Substitutions in an antibody Fv against an AsnC family transcriptional regulator

The target is an AsnC family transcriptional regulator: MGVSVIAPKEPRRSRPAADETSAAPYAAFDPIDRQILDLLQTDGRIKLSELGRRVRLSPAAVTERVRRLEESGAVTGYGARVSPARLGYGLQAFIRVNPHGGHTLKHPRTLELTARPEVLEVHHVVGQDCWILKVAVTDTVHLEEILEQTSALGRTTTSIVLSTPVEGKPLLPPDRKRP

The starting Fv, numbered sequentially along each chain: VH: EVQLQESGPSLVKPSQTLSLTCSVTGDSVKSNIWSWIRKFPGNKLEYMGYIAPKGETFYHPSLKSRISITRDTSKNQHYLQLSSVTTEDTATYYCANFALTYWGEGTLVTVSA VL: DIVLTQSPATLSVTPGDSVSLSCRASQSVSDYLHWYQQKSHESPRLLIKYANKLMSGIPSRFSGSGSGTDFTLSINSVETEDFGMYFCQQAYTQNMTFGGGTKLEIK

A model of the two together, with the target as the first chain:
Amino acid sequence: MGVSVIAPKEPRRSRPAADETSAAPYAAFDPIDRQILDLLQTDGRIKLSELGRRVRLSPAAVTERVRRLEESGAVTGYGARVSPARLGYGLQAFIRVNPHGGHTLKHPRTLELTARPEVLEVHHVVGQDCWILKVAVTDTVHLEEILEQTSALGRTTTSIVLSTPVEGKPLLPPDRKRP
Amino acid sequence: EVQLQESGPSLVKPSQTLSLTCSVTGDSVKSNIWSWIRKFPGNKLEYMGYIAPKGETFYHPSLKSRISITRDTSKNQHYLQLSSVTTEDTATYYCANFALTYWGEGTLVTVSA
Amino acid sequence: DIVLTQSPATLSVTPGDSVSLSCRASQSVSDYLHWYQQKSHESPRLLIKYANKLMSGIPSRFSGSGSGTDFTLSINSVETEDFGMYFCQQAYTQNMTFGGGTKLEIK
């Protein structure tokens, strides 16, 4: 009596509760995966039937490809992009913080700041100014309110955004021709 | 307006796991920090922990071995699980935002045989 | 844990009286101390942040003072809606803690 068990045909990059330290880097994306990533980042509402048509795959094949990209974590989510100006936010700024006196990113006062809806991004970076906040505010009075709260955490350096010539560019896997 | 509502069983047996849901309207569970607090008989409040936008958690050290705070961003809910409960876990449980400016109505959970 | 000791446990007053509620911390919490009110069958309500910053919508008869280890919540001319529990809370450390409460009740 033979055993006829066949393992799943498709390779898996993620493991359920498996040892993440043994996971190889994500496999190289093939040209179809690269097209899918580009189209999804250009139009996240593209219908799967249209996506399949553009990359020359059946609806079933493209559905499976997209699911694999989502399950592997290459595609982390979908969302609308908005115009801050149309929502009433007339200014954007980057605030660099050199924290003082025991303030960490997990300190309650820091968390209260970063939980504000105006704080769009918080980055922990190398250097003396080791926090960078991206904020959107209505005007300079509103910016001052955030700066007053931020200054309790450390020294700040603020850069008001004058314009954003490049934004939202699709990010594709690196060119494998690189040595 | 942000509104929070706790739900779950009002009676839990000792050694079981207490599981509560916080439903959030008027704000996104994904983009904010959400807390659990409980109030014991005798009016003692305890901050239990939080979950942050990237899924990071903080738990009160006395609860760390038994507590789990998780979320489902598609349902706009976050959850409290407290394992191996005893009668000392009888309390009113609140969910709140991190700044503690918005609170749910609270739900009394009694742990009794 | 940072222990916050509130006193008195109960304070009985007549409407119109002025009162002070004490909160003492087991170690310095700088000005990272907040005050809450909780009436019967209601959730807690934040009154004061950072020792002395009155929240929007809270009547001006409420005020807070202190820093370090000794803090005071004052109510000038108590009104009937002010009766209930009052809690202090420190946010100096990630392991935030509450005081045991003071019950403000009608004499």
């Amino acid at each position: 009596m033979g055993v006829s068990v066949i393992a799943p045909k498709e390779p898996r990059r993620s493991r359920p509760a498996a040892d993440e330290t043994s996971a190889a880097p994500y496999a190289a994306f093939d040209p179809i995966d690269r097209q899918i990533l580009d189209l999804l980042q250009t139009d996240g509402r593209i219908k799967l039937s249209e996506l399949g048509r553009r990359v020359r795959l059946s609806p079933a094949a493209v559905t499976e490809r997209v699911r694999r990209l989502e399950e592997s974590g290459a595609v982390t989510g979908y969302g609308a992009r908005v115009s801050p100006a149309r929502l009433g936010y007339g200014l954007q700024a980057f605030i660099r913080v050199n924290p003082h006196g025991g303030h960490t990113l997990k300190h309650p006062r820091t968390l209260e700041l970063t939980a504000r809806p105006e704080v769009l991004e918080v980055h922990h970076v190398v250097g003396q100014d080791c926090w960078i906040l991206k904020v959107a505010v209505t005007d300079t009075v509103h910016l001052e309110e955030i700066l007053e709260q931020t200054s309790a955490l450390g020294r700040t350096t603020t850069s008001i955004v004058l314009s954003t010539p490049v934004e939202g560019k699709p990010l594709l896997p690196p060119d494998r021709k690189r040595p | 307006e942000v509104q929070l509502q706790e739900s779950g069983p009002s009676l839990v047996k000792p050694s079981q796991t207490l599981s509560l849901t916080c439903s959030v309207t008027g704000d996104s569970v994904k983009s904010n920090i959400w807390s659990w607090i409980r109030k014991f008989p005798g009016n003692k409040l305890e901050y239990m922990g939080y979950i942050a936008p990237k899924g990071e958690t903080f738990y009160h050290p006395s609860l760390k071995s038994r507590i789990s705070i998780t979320r489902d961003t598609s349902k706009n809910q976050h959850y409290l699980q407290l394992s191996s409960v005893t009668t000392e876990d009888t309390a009113t449980y609140y969910c709140a935002n991190f700044a503690l400016t918005y609170w749910g109505e609270g739900t009394l959970v009694t742990v009794s045989a | 844990d940072i222990v916050l000791t509130q006193s008195p446990a109960t304070l009985s007053v007549t409407p119109g009286d002025s009162v002070s509620l004490s909160c003492r911390a087991s170690q310095s919490v700088s000005d990272y101390l907040h005050w809450y009110q909780q009436k019967s069958h209601e959730s807690p309500r934040l009154l004061i942040k950072y020792a002395n910053k009155l929240m929007s919508g809270i009547p001006s008869r409420f005020s807070g003072s202190g820093s370090g280890t000794d803090f005071t919540l004052s109510i000038n001319s108590v009104e009937t809606e002010d009766f209930g529990m009052y809690f202090c809370q420190q946010a100096y450390t990630q392991n935030m803690t509450f005081g045991g409460g003071t019950k403000l009740e009608i004499k």

All structures and binding effects here are computed predictions, not measurements.

1. The first design is heavy Y50V + light M96V. Heavy Y50 rests against target L111, and light M96 against target P108. If these substitutions are made, the Fv is predicted to bind far worse, so the starting sequence remains the parent. The variant has no reliable pose, but the short valines probably leave gaps beside these hydrophobic residues.

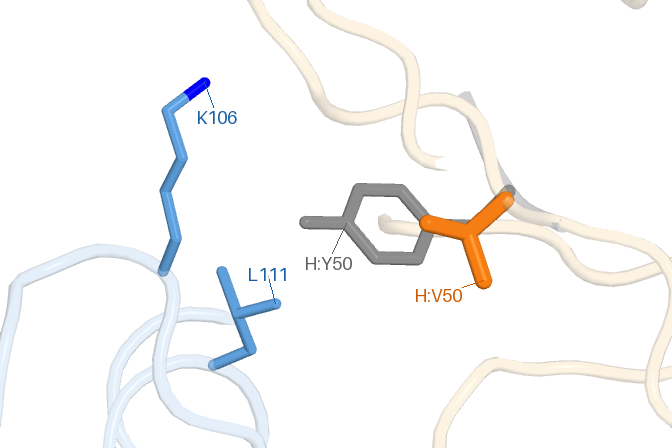
Heavy Y50V overlaid on the parent pose near target K106 and L111, with the old side chain gray, the new one orange and the target's residues blue. Here and below, any dashes link polar atoms that lie close in one sampled model; the description keeps to bonds found in a majority of the models.

2. Heavy Y50I changes only the CDR-H2 tyrosine that touches target L111. Predicted affinity turns out much lower, and the parent sequence stays. The new contacts are uncertain, though the result suggests that being hydrophobic is not enough here and that the ring's reach or flat face matters.

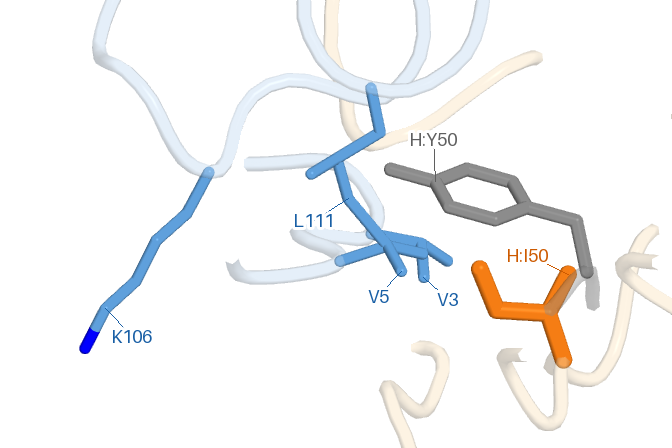
Heavy Y50I with target V3, V5, K106 and L111.

3. Heavy F98Y + light Y92K alters both CDR3 loops. Heavy F98 sits against target P108, L111 and E112, while light Y92 makes a backbone hydrogen bond to target H107. The pair makes the Fv a much weaker binder in the model and is dropped. No dependable pose emerges. The added hydroxyl may fit poorly, or the lysine may be unwelcome near target K106 and R109.

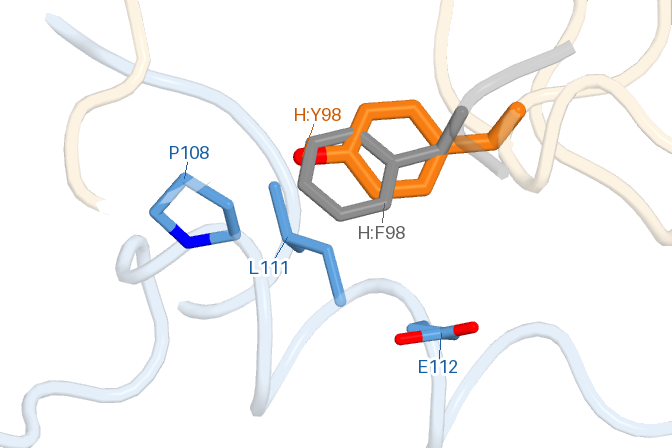
Heavy F98Y with target P108, L111 and E112.

4. Heavy Y50L + heavy F98V replaces two rings that meet target L111, the second also touching P108 and E112. Think of this as a large downgrade to predicted binding, which leaves the parent sequence in place. The complex is too uncertain to read. Lost packing around target L111 is plausible, but neither substitution can be blamed alone.

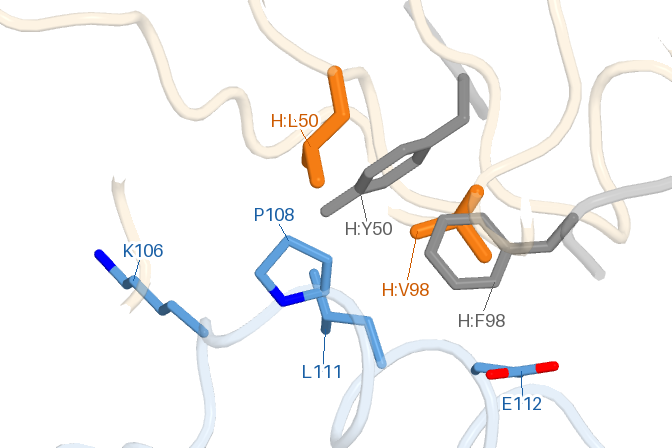
Heavy Y50L + heavy F98V with target K106, P108, L111 and E112.

5. Next is light K49N + light Y50G. Light K49, a framework residue, forms a salt bridge with target E112, and light Y50 hydrogen-bonds to that glutamate while lying against target R109. Applied to the parent sequence, the pair yields a far looser predicted binder and is discarded. The Fv cannot be placed with confidence, perhaps because target E112 loses two polar partners at once.

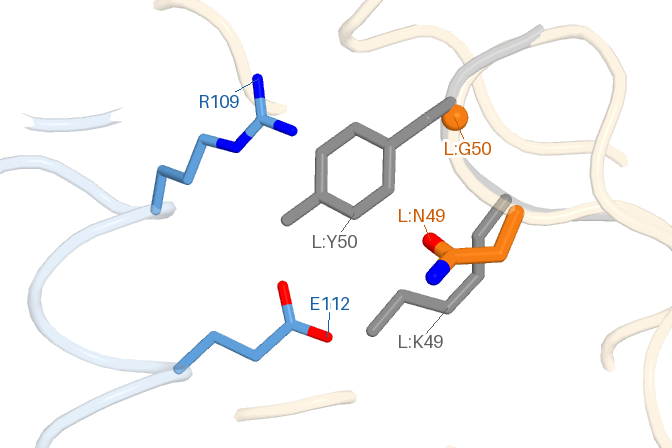
Light K49N + light Y50G overlaid on the parent pose, with target R109 and E112.

6. Heavy I33K + light Y50E puts charges where heavy I33 touches target L111 and light Y50 meets target R109 and E112. If both are made, binding is expected to be far worse, so neither is kept. With no trustworthy pose, chemistry offers two guesses: lysine is a poor partner for target L111, and the new glutamate may repel target E112.

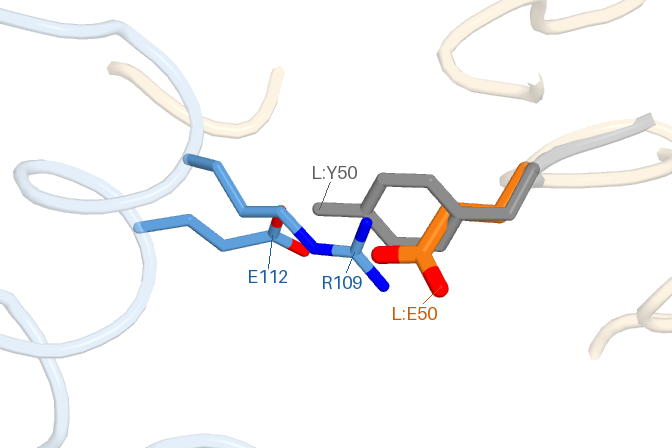
Light Y50E overlaid on the parent pose, with target R109 and E112.

7. Heavy E56F changes a CDR-H2 glutamate that has no consistent contact with the target. Computed affinity turns out lower, and the parent sequence stands. The variant's pose is uncertain, and the contacts do not explain the loss.

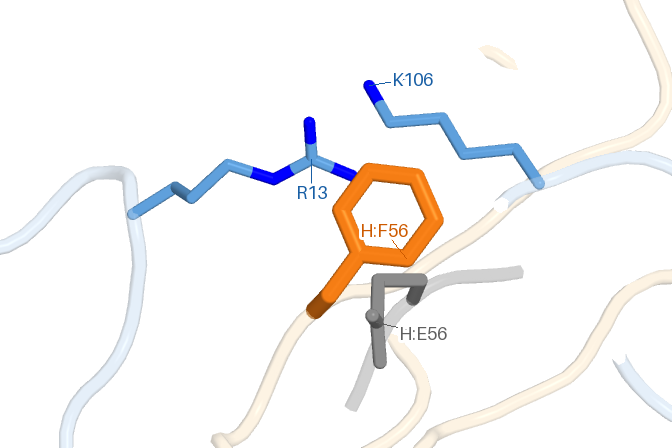
Heavy E56F with target R13 and K106.

8. Heavy F98L puts leucine in place of the ring that spans target P108, L111 and E112. By the model's account, it makes the Fv bind far worse, and it is set aside. No clear binding mode appears. Leucine may simply be the wrong shape for the space the ring fills.

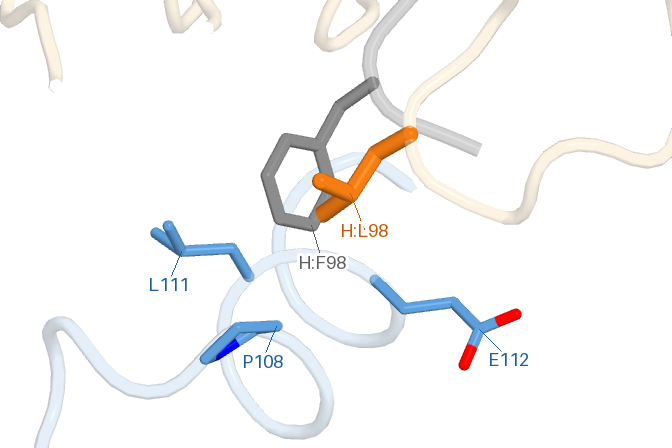
Heavy F98L with target P108, L111 and E112.

9. Light Y32Q replaces a CDR-L1 tyrosine that hydrogen-bonds to target H103 and leans on target H107 and R109. Think of it as a downgrade to predicted binding, with the parent sequence retained. The new contacts cannot be read reliably. Glutamine can still form hydrogen bonds, but it probably cannot replace the ring's broad surface.

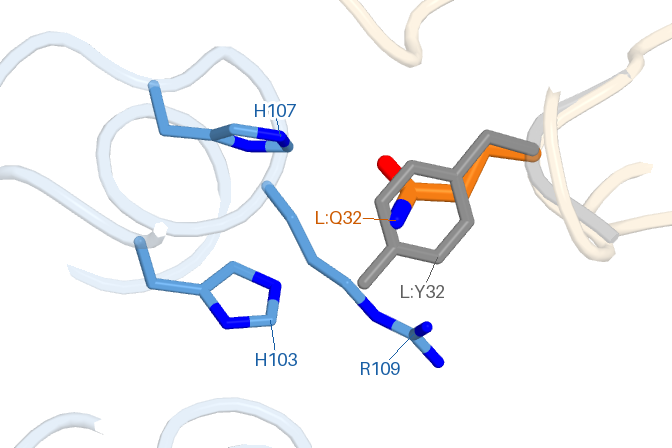
Light Y32Q overlaid on the parent pose, with target H103, H107 and R109.

10. Heavy F98M tries a flexible side chain where phenylalanine meets target P108, L111 and E112. Applied to the parent sequence, it yields a looser binder in the model and is not kept. The pose is unresolved, though methionine may offer a less definite packing surface than the rigid ring.

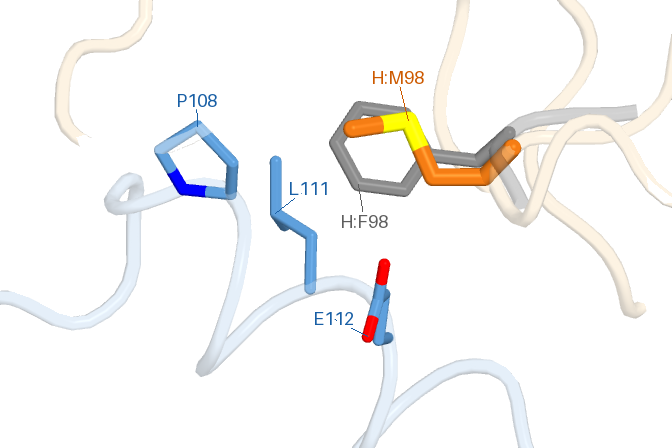
Heavy F98M with target P108, L111 and E112.

11. Heavy P53Q replaces a CDR-H2 proline that makes no lasting contact with the target. If this substitution is made, the Fv is predicted to bind better, and the design becomes the parent sequence. The pose shifts, and heavy Q53 hydrogen-bonds to the backbone of target T114. That bond likely helps, although removing proline may also let the loop settle differently.

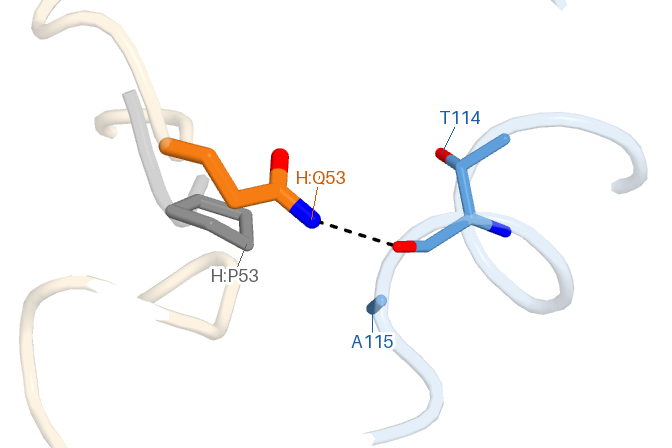
Heavy P53Q with target T114 and A115.

12. Heavy S31D changes a CDR-H1 serine that only grazes target A115. Predicted affinity turns out much lower, so the parent sequence keeps heavy P53Q alone. The Fv moves, and the aspartate finds no steady partner. The contacts do not explain so large a loss, though an unpaired charge near the interface could be costly.

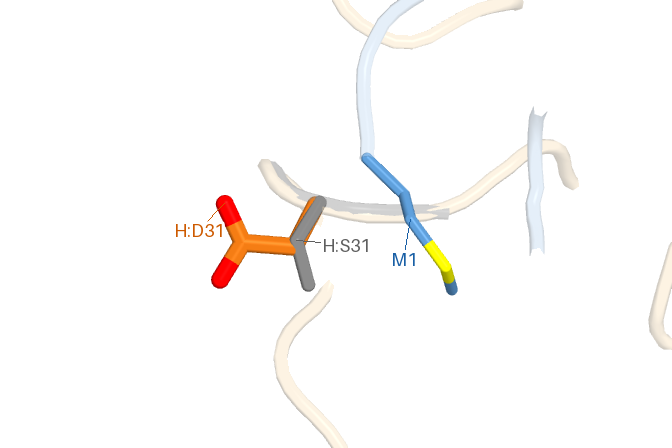
Heavy S31D with target M1, the parent Fv overlaid on the variant's pose.

13. Light Y32R puts arginine where tyrosine contacts target H103, H107 and R109. In the model this makes the Fv bind far worse, and the tyrosine stays. There is no convincing pose. Repulsion from target R109 may contribute, but neutral glutamine also falls short, which points to a need for the ring.

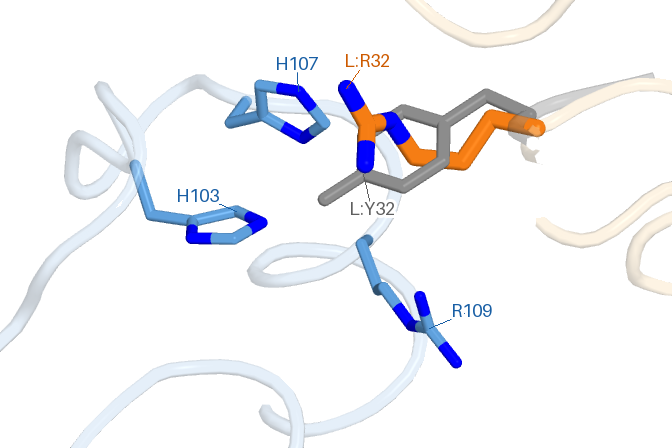
Light Y32R overlaid on the parent pose, with target H103, H107 and R109.

14. Heavy F98I puts isoleucine in place of the ring against target P108, L111 and E112. Think of it as an upgrade to predicted binding, which joins heavy P53Q in the parent sequence. In a shifted pose, heavy I98 touches only target L111, heavy A99 comes against target E112, and light D31 loses its salt bridge with target R109. Since leucine and methionine fare poorly, isoleucine's branching next to the backbone may give a particular fit. Those designs lack heavy Q53, however, so the background could also matter. The similarly branched valine appears only alongside heavy Y50L, so it cannot settle the question.

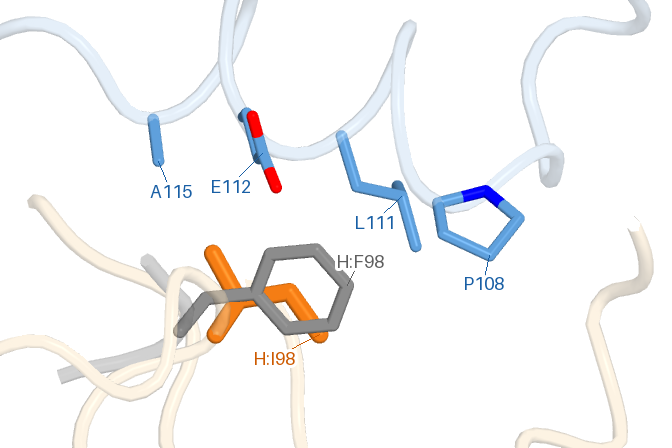
Heavy F98I with target P108, L111, E112 and A115.

15. Light S30K + light Y92E changes a serine with no regular target contact and the tyrosine that makes a backbone hydrogen bond to target H107. Applied to the parent sequence, the pair yields a tighter predicted binder and is carried forward. As the pose adjusts, light K30 hydrogen-bonds to the backbone of target G101. Light E92 keeps the backbone bond to target H107 and adds another hydrogen bond to it, while heavy I98 now also reaches target E112. The added polar contacts probably help, but the credit cannot be divided between the substitutions.

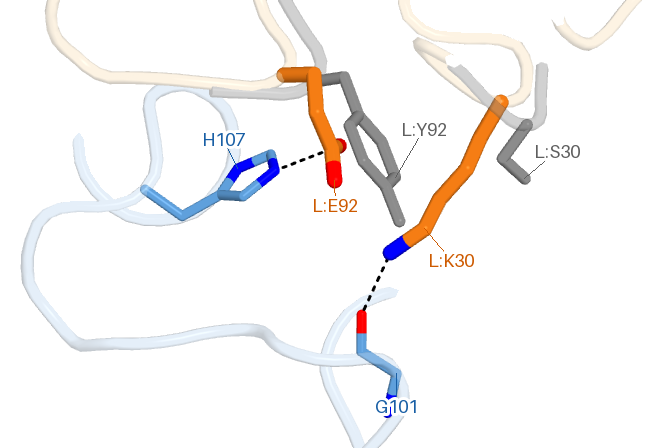
Light S30K + light Y92E with target G101 and H107.

16. Heavy I98T puts a smaller, polar side chain where isoleucine sits against target L111 and E112. If it is made, the Fv is expected to bind worse, so the parent sequence keeps isoleucine. Threonine still touches target L111 but no longer E112. It also branches next to the backbone, which suggests that this shape needs enough nonpolar bulk to be useful.

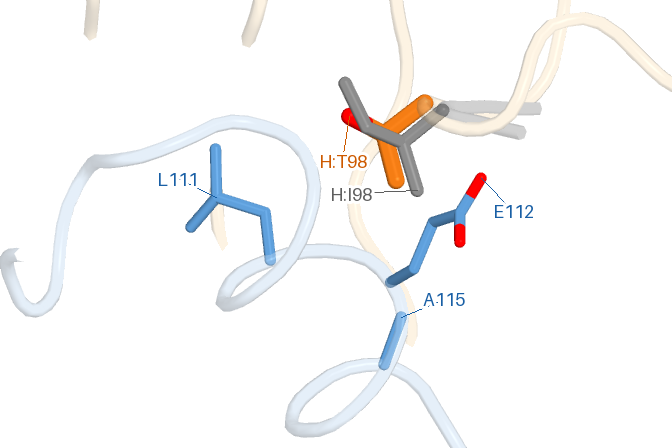
Heavy I98T with target L111, E112 and A115.

The best design overall is design 15, which carries heavy P53Q + heavy F98I + light S30K + light Y92E. It has a confidently modelled interface and is predicted to bind far better than the starting Fv.

Its sequence: VH: EVQLQESGPSLVKPSQTLSLTCSVTGDSVKSNIWSWIRKFPGNKLEYMGYIAQKGETFYHPSLKSRISITRDTSKNQHYLQLSSVTTEDTATYYCANIALTYWGEGTLVTVSA VL: DIVLTQSPATLSVTPGDSVSLSCRASQSVKDYLHWYQQKSHESPRLLIKYANKLMSGIPSRFSGSGSGTDFTLSINSVETEDFGMYFCQQAETQNMTFGGGTKLEIK

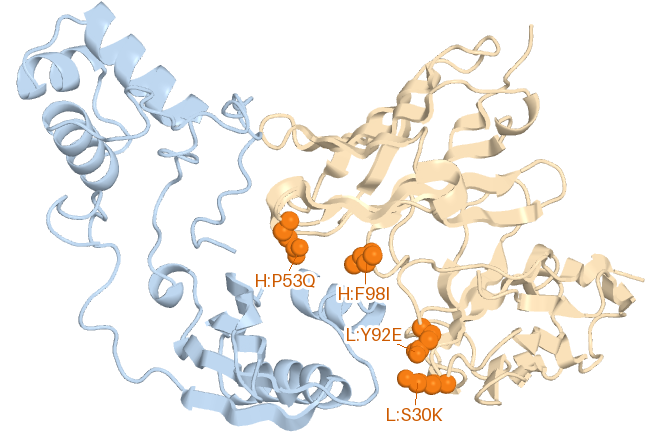
The whole final complex, with the target pale blue, the Fv pale orange and the side chains that differ from the start as orange spheres.

On this target, the predictions favor nonpolar packing against the helical stretch from P108 to A115. Heavy I33, Y50 and I98 gather around target L111, while light A91 and M96 cover target P108. Shape appears to count as much as hydrophobicity: heavy position 50 prefers tyrosine to isoleucine, whereas heavy position 98 does best with isoleucine, at least alongside heavy Q53. The helix's charged residues have partners too, with light K49 pairing with target E112 and the rings of light Y32 and Y50 lying against target R109.

Around that core, the predictions favor long polar side chains that can reach hydrogen-bond partners. Heavy Q53 finds the backbone of target T114, and light K30 and E92, tested together, engage G101 and H107 in the target's neighboring loop.

The predictions argue against trading light Y32 for glutamine or arginine, and against leucine, methionine or threonine at heavy position 98. They also disfavor removing light K49 and Y50 together, or putting lysine at heavy position 33 along with glutamate at light position 50. Even positions with little direct contact need care, since heavy S31D and heavy E56F each lower predicted binding.